Target, nucleoredoxin-like protein 2 from Centruroides (possibly a single domain): MNIISGSLVKRDKSQIQVNDALADAEIIGFYFSAHWCGPCRGFTPLLVSAYEEMKKLNYKFEVVFVSFDENEESLFDYMKESHGDWYALPYGSTDTEKLKKQFNIEGIPTLIILKKDGTLVNDDGVDDIEAKGAEAYKDWIK

Starting design, a 74-residue minibinder: MRELKLEIAIEAIRNMPLKVQEIYRGEGISRDQVRRKIRRVIRKRGLEEEVSEEEIEEIIELFMYLFYNYPDIN

The site on the target comprised a mostly nonpolar helical patch (Gly38 to Leu46), a stretch from Glu106 to Thr110, and an acidic region around Asp124, Asp127 and Glu130. The binder met it chiefly through its second and third helices. All structures and binding effects described here were computed, not measured.

## Trial 1: positions 17, 33 and 37

Pro17Leu + Gln33Val + Lys37Arg altered a loop proline lying against target Ala131, a glutamine resting on target Pro109, and a lysine salt-bridged to target Asp127 and Glu130. Predicted affinity was much lower. The variant had no reliable binding pose, and no single substitution could be blamed.

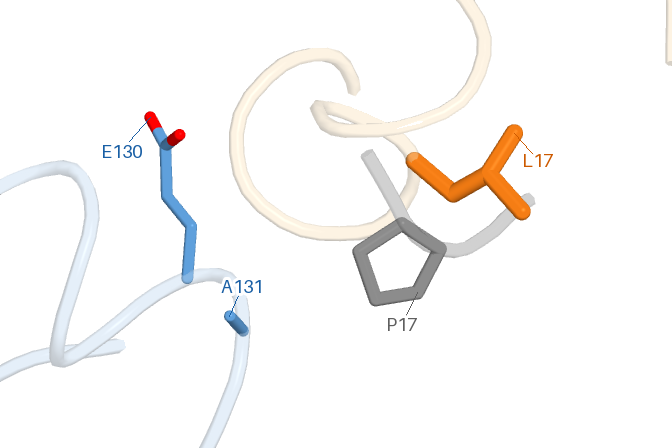
Pro17Leu overlaid on the earlier pose near target Glu130 and Ala131, with the old side chain gray, the new one orange and target residues blue. Dashes in these pictures mark polar contacts in a single prediction; a bond that most other predictions lack is treated as absent in the text.

## Trial 2: positions 20, 27 and 40

Binder Val20 touched target Leu46 and Glu130, Glu27 lay on target Gly42, and Arg40 paired with target Asp124, Asp127 and Asp128. Val20Arg + Glu27Thr + Arg40Tyr was predicted to destabilize the complex severely. Its placement was uncertain, though removing a positive charge from among the aspartates may have contributed.

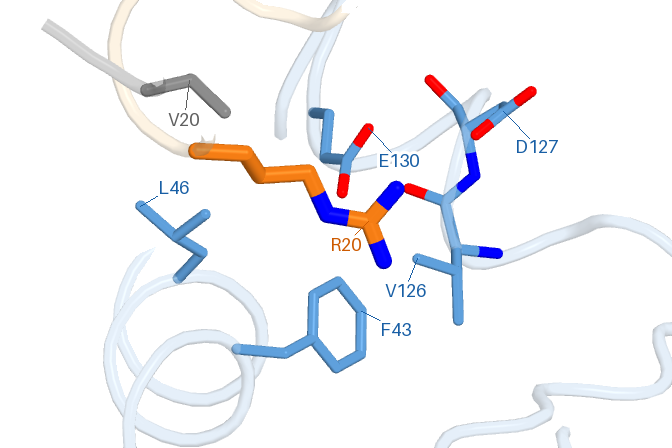
Val20Arg overlaid on the earlier pose, with target Leu46, Asp127 and Glu130.

## Trial 3: position 33

Gln33Leu replaced the third-helix amide lying against target Pro109. Predicted affinity fell. No dependable pose emerged to show why, but nonpolar character alone was evidently not enough here.

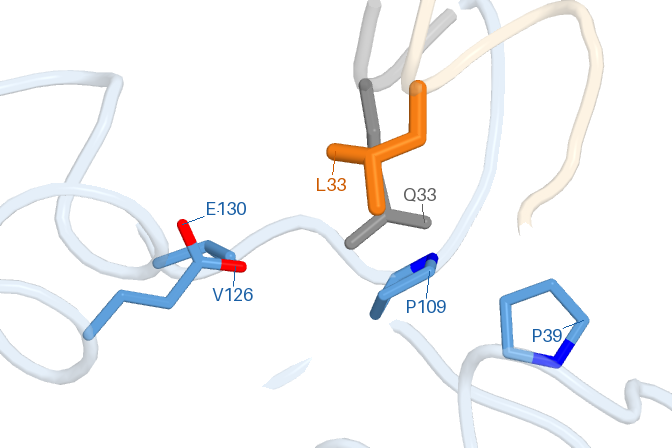
Gln33Leu beside target Pro39, Pro109 and Val126.

## Trial 4: positions 16, 24 and 27

In the binder, Met16 grazed target Glu130, Tyr24 packed against and hydrogen-bonded to that glutamate, and Glu27 met target Gly42. Met16Phe + Tyr24Ile + Glu27Gln gave far lower predicted affinity. Losing the ring at position 24 was one possible cause, but the model was too uncertain to interpret.

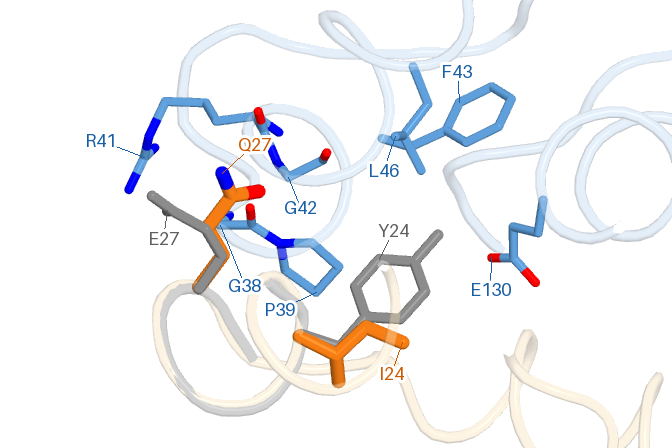
Tyr24Ile and Glu27Gln overlaid on the earlier pose, with target Gly42, Phe43 and Glu130.

## Trial 5: position 36

Binder Arg36 hydrogen-bonded to target Thr110 and formed a salt bridge with target Asp124. Arg36Gln was predicted to destabilize the complex and left the binding mode unresolved. Glutamine can donate hydrogen bonds, but it probably lacked the reach and charge to hold the aspartate.

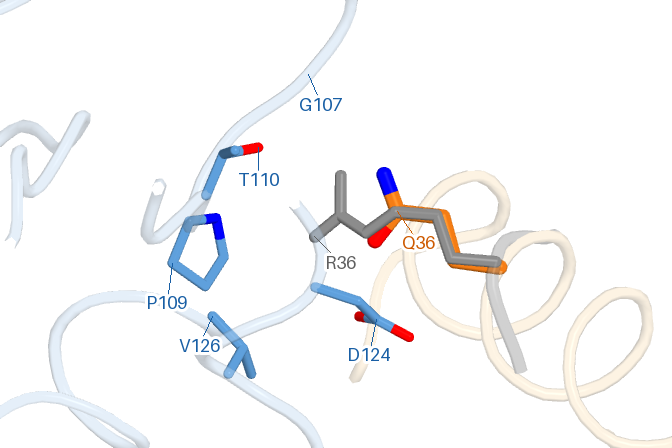
Arg36Gln near target Thr110 and Asp124.

## Trial 6: position 27

Glu27Asp shortened the acidic side chain over target Gly42. Predicted affinity was essentially unchanged, and the starting sequence remained the working design. Aspartate kept the contact, while binder Gln33 gained a hydrogen bond to target Glu130. The two acids seemed to serve about equally here.

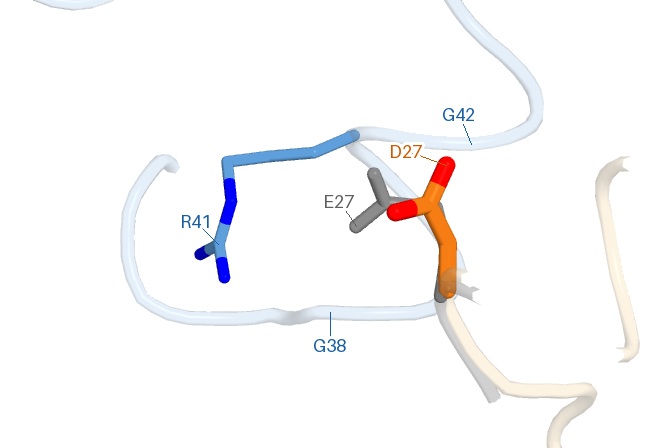
Glu27Asp with target Gly38, Arg41 and Gly42.

## Trial 7: positions 23, 30 and 37

Ile23Thr + Ser30Ile + Lys37Arg changed the residues touching, respectively, target Gly42 and Leu46, target Pro39, and target Asp127 and Glu130. The combination lowered predicted affinity and could not be placed with confidence. Threonine may have covered Leu46 less well, although its effect was not isolated.

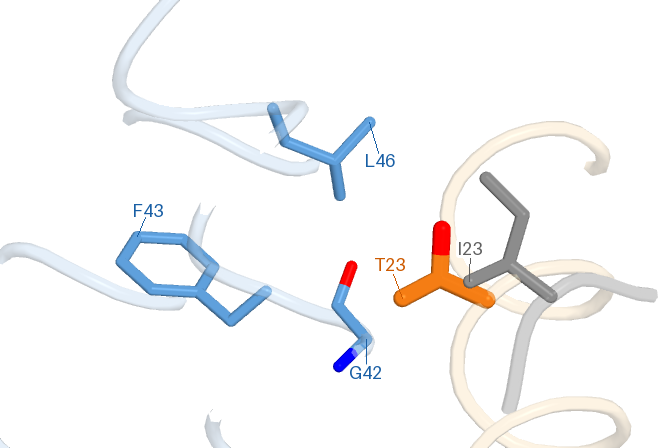
Ile23Thr overlaid on the earlier pose, with target Gly42, Phe43 and Leu46.

## Trial 8: positions 24, 27 and 36

Binder Tyr24 hydrogen-bonded to target Glu130, Glu27 rested on target Gly42, and Arg36 engaged target Thr110 and Asp124. Predicted affinity dropped sharply with Tyr24Phe + Glu27Ala + Arg36His. No trustworthy pose resulted. Histidine, short and mostly neutral, was probably a poor stand-in for arginine, but the other substitutions could also have mattered.

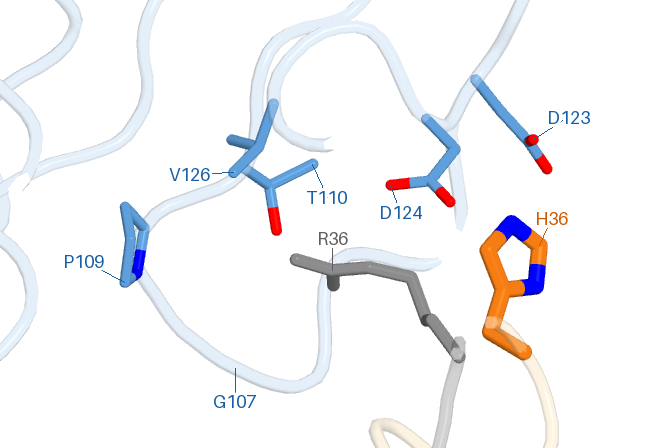
Arg36His near target Thr110, Asp123 and Asp124.

## Trial 9: position 36

Arg36Asp reversed the charge of the residue paired with target Asp124 and hydrogen-bonded to target Thr110. It was predicted to destabilize the complex greatly, more than glutamine had. Although the pose was undefined, this order was consistent with first losing an attraction and then adding a repulsion.

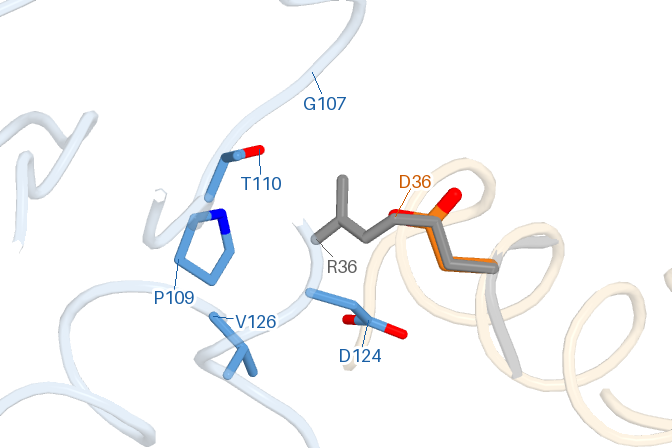
Arg36Asp overlaid on the earlier pose, with target Thr110 and Asp124.

## Trial 10: position 27

Glu27Tyr put an aromatic ring in place of the carboxylate over target Gly42. Predicted affinity was much higher, and the variant became the working design. Tyrosine packed against target Arg41 as well as Gly42. Glycine leaves the face of a helix exposed, and a flat ring probably covered it, and the neighboring arginine, better than either acid.

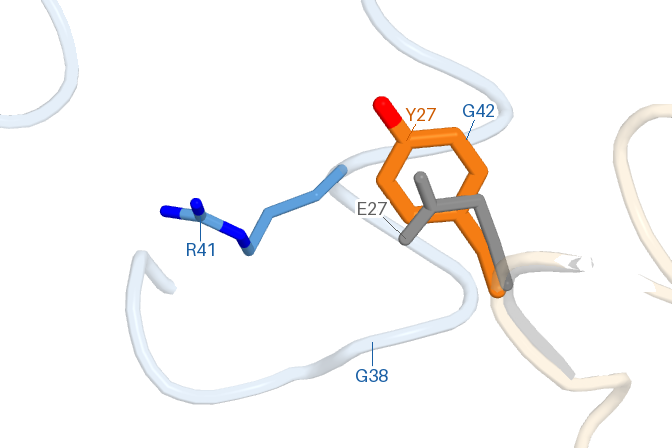
Glu27Tyr with target Gly38, Arg41 and Gly42.

## Trial 11: position 24

In the working design, Tyr24 lay against target Phe43 and Glu130 and hydrogen-bonded to the latter. Tyr24Phe, which removed only the hydroxyl, was predicted to destabilize the complex strongly. Phenylalanine retained both neighbors but found no new ones, so the hydrogen bond was apparently lost without compensation in this setting.

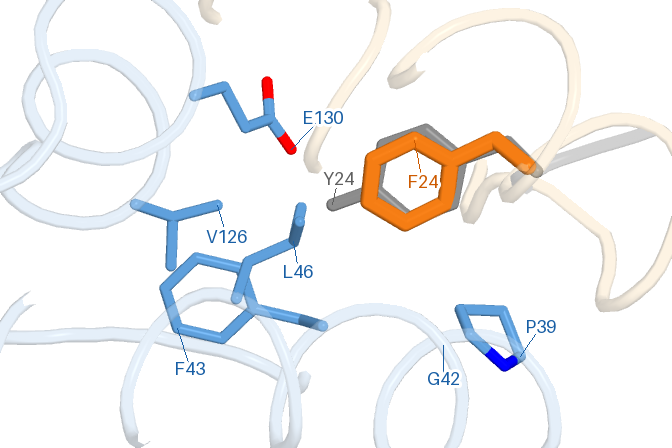
Tyr24Phe among target Phe43, Leu46 and Glu130.

## Trial 12: positions 20, 32 and 36

Binder Val20 contacted target Leu46 and Glu130, while Asp32 touched target Gly107 close to the like charge of Glu106. Binder Arg36 now only brushed target Thr110 and Asp124. Val20Tyr + Asp32Glu + Arg36Gln made predicted affinity far lower. No credible pose was obtained, though Arg36Gln had already been unfavorable alone.

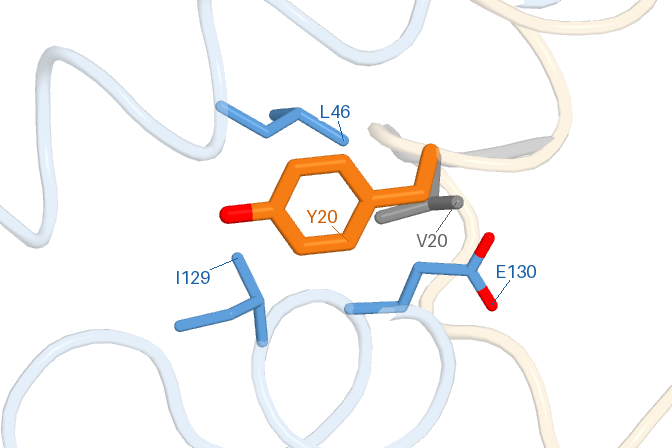
Val20Tyr overlaid on the earlier pose, with target Leu46, Ile129 and Glu130.

## Trial 13: position 33

Gln33Met exchanged the amide on target Pro109 for a thioether. It was predicted to stabilize the complex and joined Tyr27 in the working design. Methionine touched the same proline. Its unbranched, flexible chain may have supplied nonpolar contact in a shape that leucine could not, although leucine had been tried before Tyr27 was present.

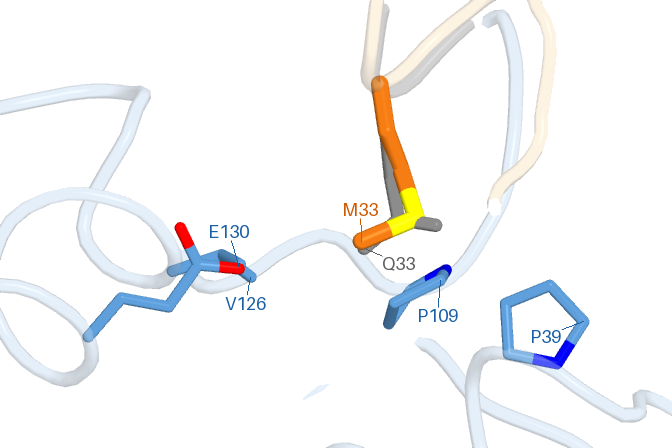
Gln33Met beside target Pro39, Pro109 and Val126.

## Trial 14: positions 24, 32 and 55

Binder Tyr24 still contacted target Phe43 and hydrogen-bonded to Glu130, Asp32 sat on target Gly107 near Glu106, and Glu55 had no consistent target contact. With Tyr24Phe + Asp32Ile + Glu55Asp, predicted affinity rose, and all three entered the working design.

Phe24 lacked the hydrogen bond but now reached target Pro39, Gly42 and Leu46 as well as Phe43 and Glu130. Ile32 packed on target Gly107 and Ile108, and Asp55 made no steady contact. Binder Ser30 gained a hydrogen bond to the backbone of target Ile108, while Val20 lost touch with target Leu46.

Relief of repulsion at position 32, together with broader packing, plausibly outweighed the missing hydroxyl. Since Tyr24Phe had been costly in trial 11, its effect may have depended on these companions or on Met33, and no substitution could be credited individually.

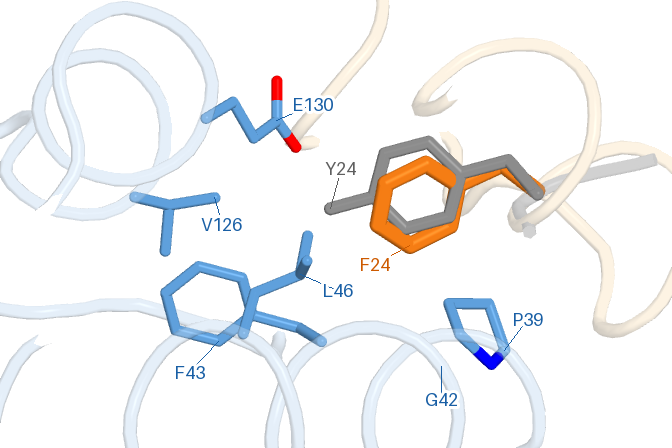
Tyr24Phe with target Pro39, Gly42, Phe43, Leu46 and Glu130.

## Trial 15: position 27

Tyr27Trp enlarged the ring that by now covered target Gly38, Arg41 and Gly42. Predicted affinity stayed about level, and tyrosine was retained. Tryptophan touched the same residues, suggesting that a single ring already covered the useful surface.

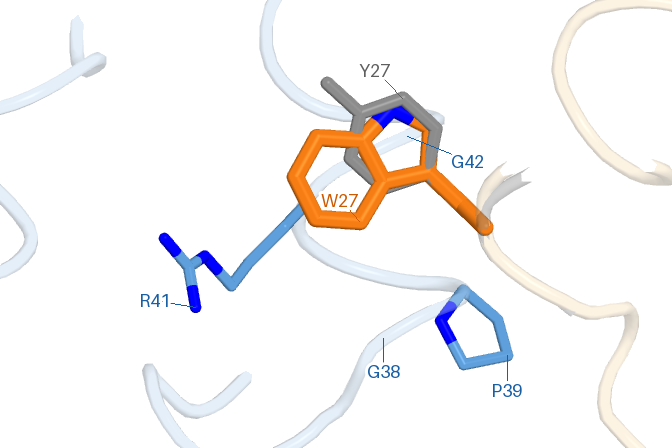
Tyr27Trp over target Gly38, Arg41 and Gly42.

## Trial 16: position 32

Binder Ile32 lay against target Gly107 and Ile108. Ile32His was predicted to destabilize the complex. Histidine kept those contacts and hydrogen-bonded to target Thr110, but binder Arg36 lost its own bond to Thr110 and formed one with the backbone of target Asp123. The polar ring may have displaced a useful interaction while packing less favorably.

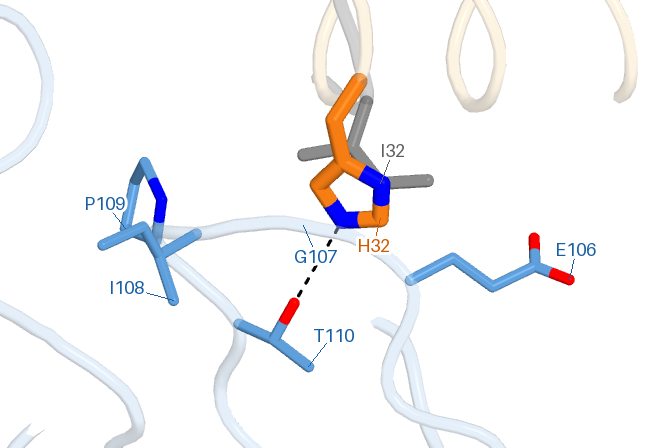
Ile32His with target Gly107, Ile108 and Thr110.

## Trial 17: positions 17, 24 and 28

Binder Pro17 and Gly28, both in loops, lightly touched target Glu130 and Pro39, respectively, while Phe24 spanned the nonpolar patch and Glu130. Pro17His + Phe24Met + Gly28Phe reduced predicted affinity steeply, and the binder had no well-defined position. Loss of the ring or altered loop geometry could have been responsible.

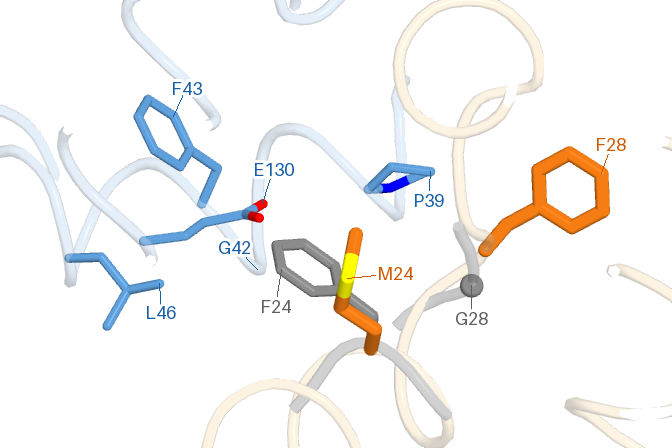
Phe24Met and Gly28Phe overlaid on the earlier pose, with target Pro39, Phe43 and Leu46.

## The final design

The best design came from trial 14 and carried Tyr24Phe + Glu27Tyr + Asp32Ile + Gln33Met + Glu55Asp. Its interface was confidently modelled, and its predicted affinity was far higher than that of the starting design.

Final sequence: MRELKLEIAIEAIRNMPLKVQEIFRGYGISRIMVRRKIRRVIRKRGLEEEVSEEDIEEIIELFMYLFYNYPDIN

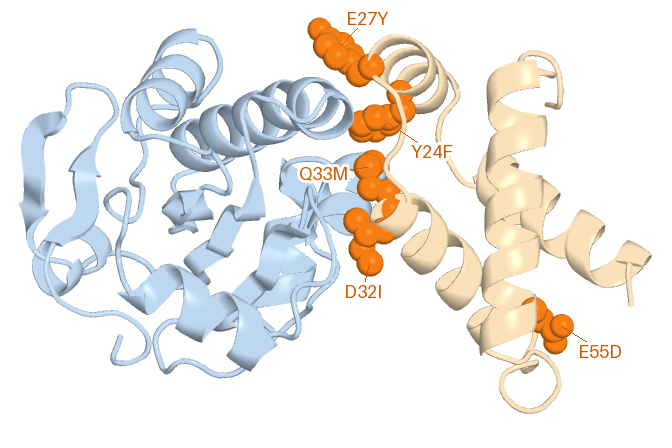
The whole final complex, with the target pale blue, the binder pale orange and side chains that differ from the start as orange spheres.

## What the predictions favored

Over the target's helical patch, the predictions favored aromatic rings at binder positions 27 and 24, supported by Ile23. At 27, tyrosine and tryptophan served about equally across target Gly38, Arg41 and Gly42. At 24, tyrosine offered a hydrogen bond to target Glu130, and phenylalanine fared well only in a combination where it packed more widely.

Along target Gly107 to Pro109, they favored nonpolar side chains of suitable shape: isoleucine over histidine at binder position 32, and methionine at 33. Binder Ser30 added a hydrogen bond to the target backbone.

Opposite target Asp124, Asp127 and Glu130, the best design kept the positive charges of Arg36, Lys37 and Arg40. The evidence was direct for Arg36, whereas the other two were changed only in combinations.

The predictions argued against neutralizing or reversing the charge at binder position 36, keeping an acid at 27, placing leucine at 33, and removing the Tyr24 hydroxyl without compensating packing. More tentatively, they disfavored an acid near target Glu106 and a nonaromatic residue at binder position 24.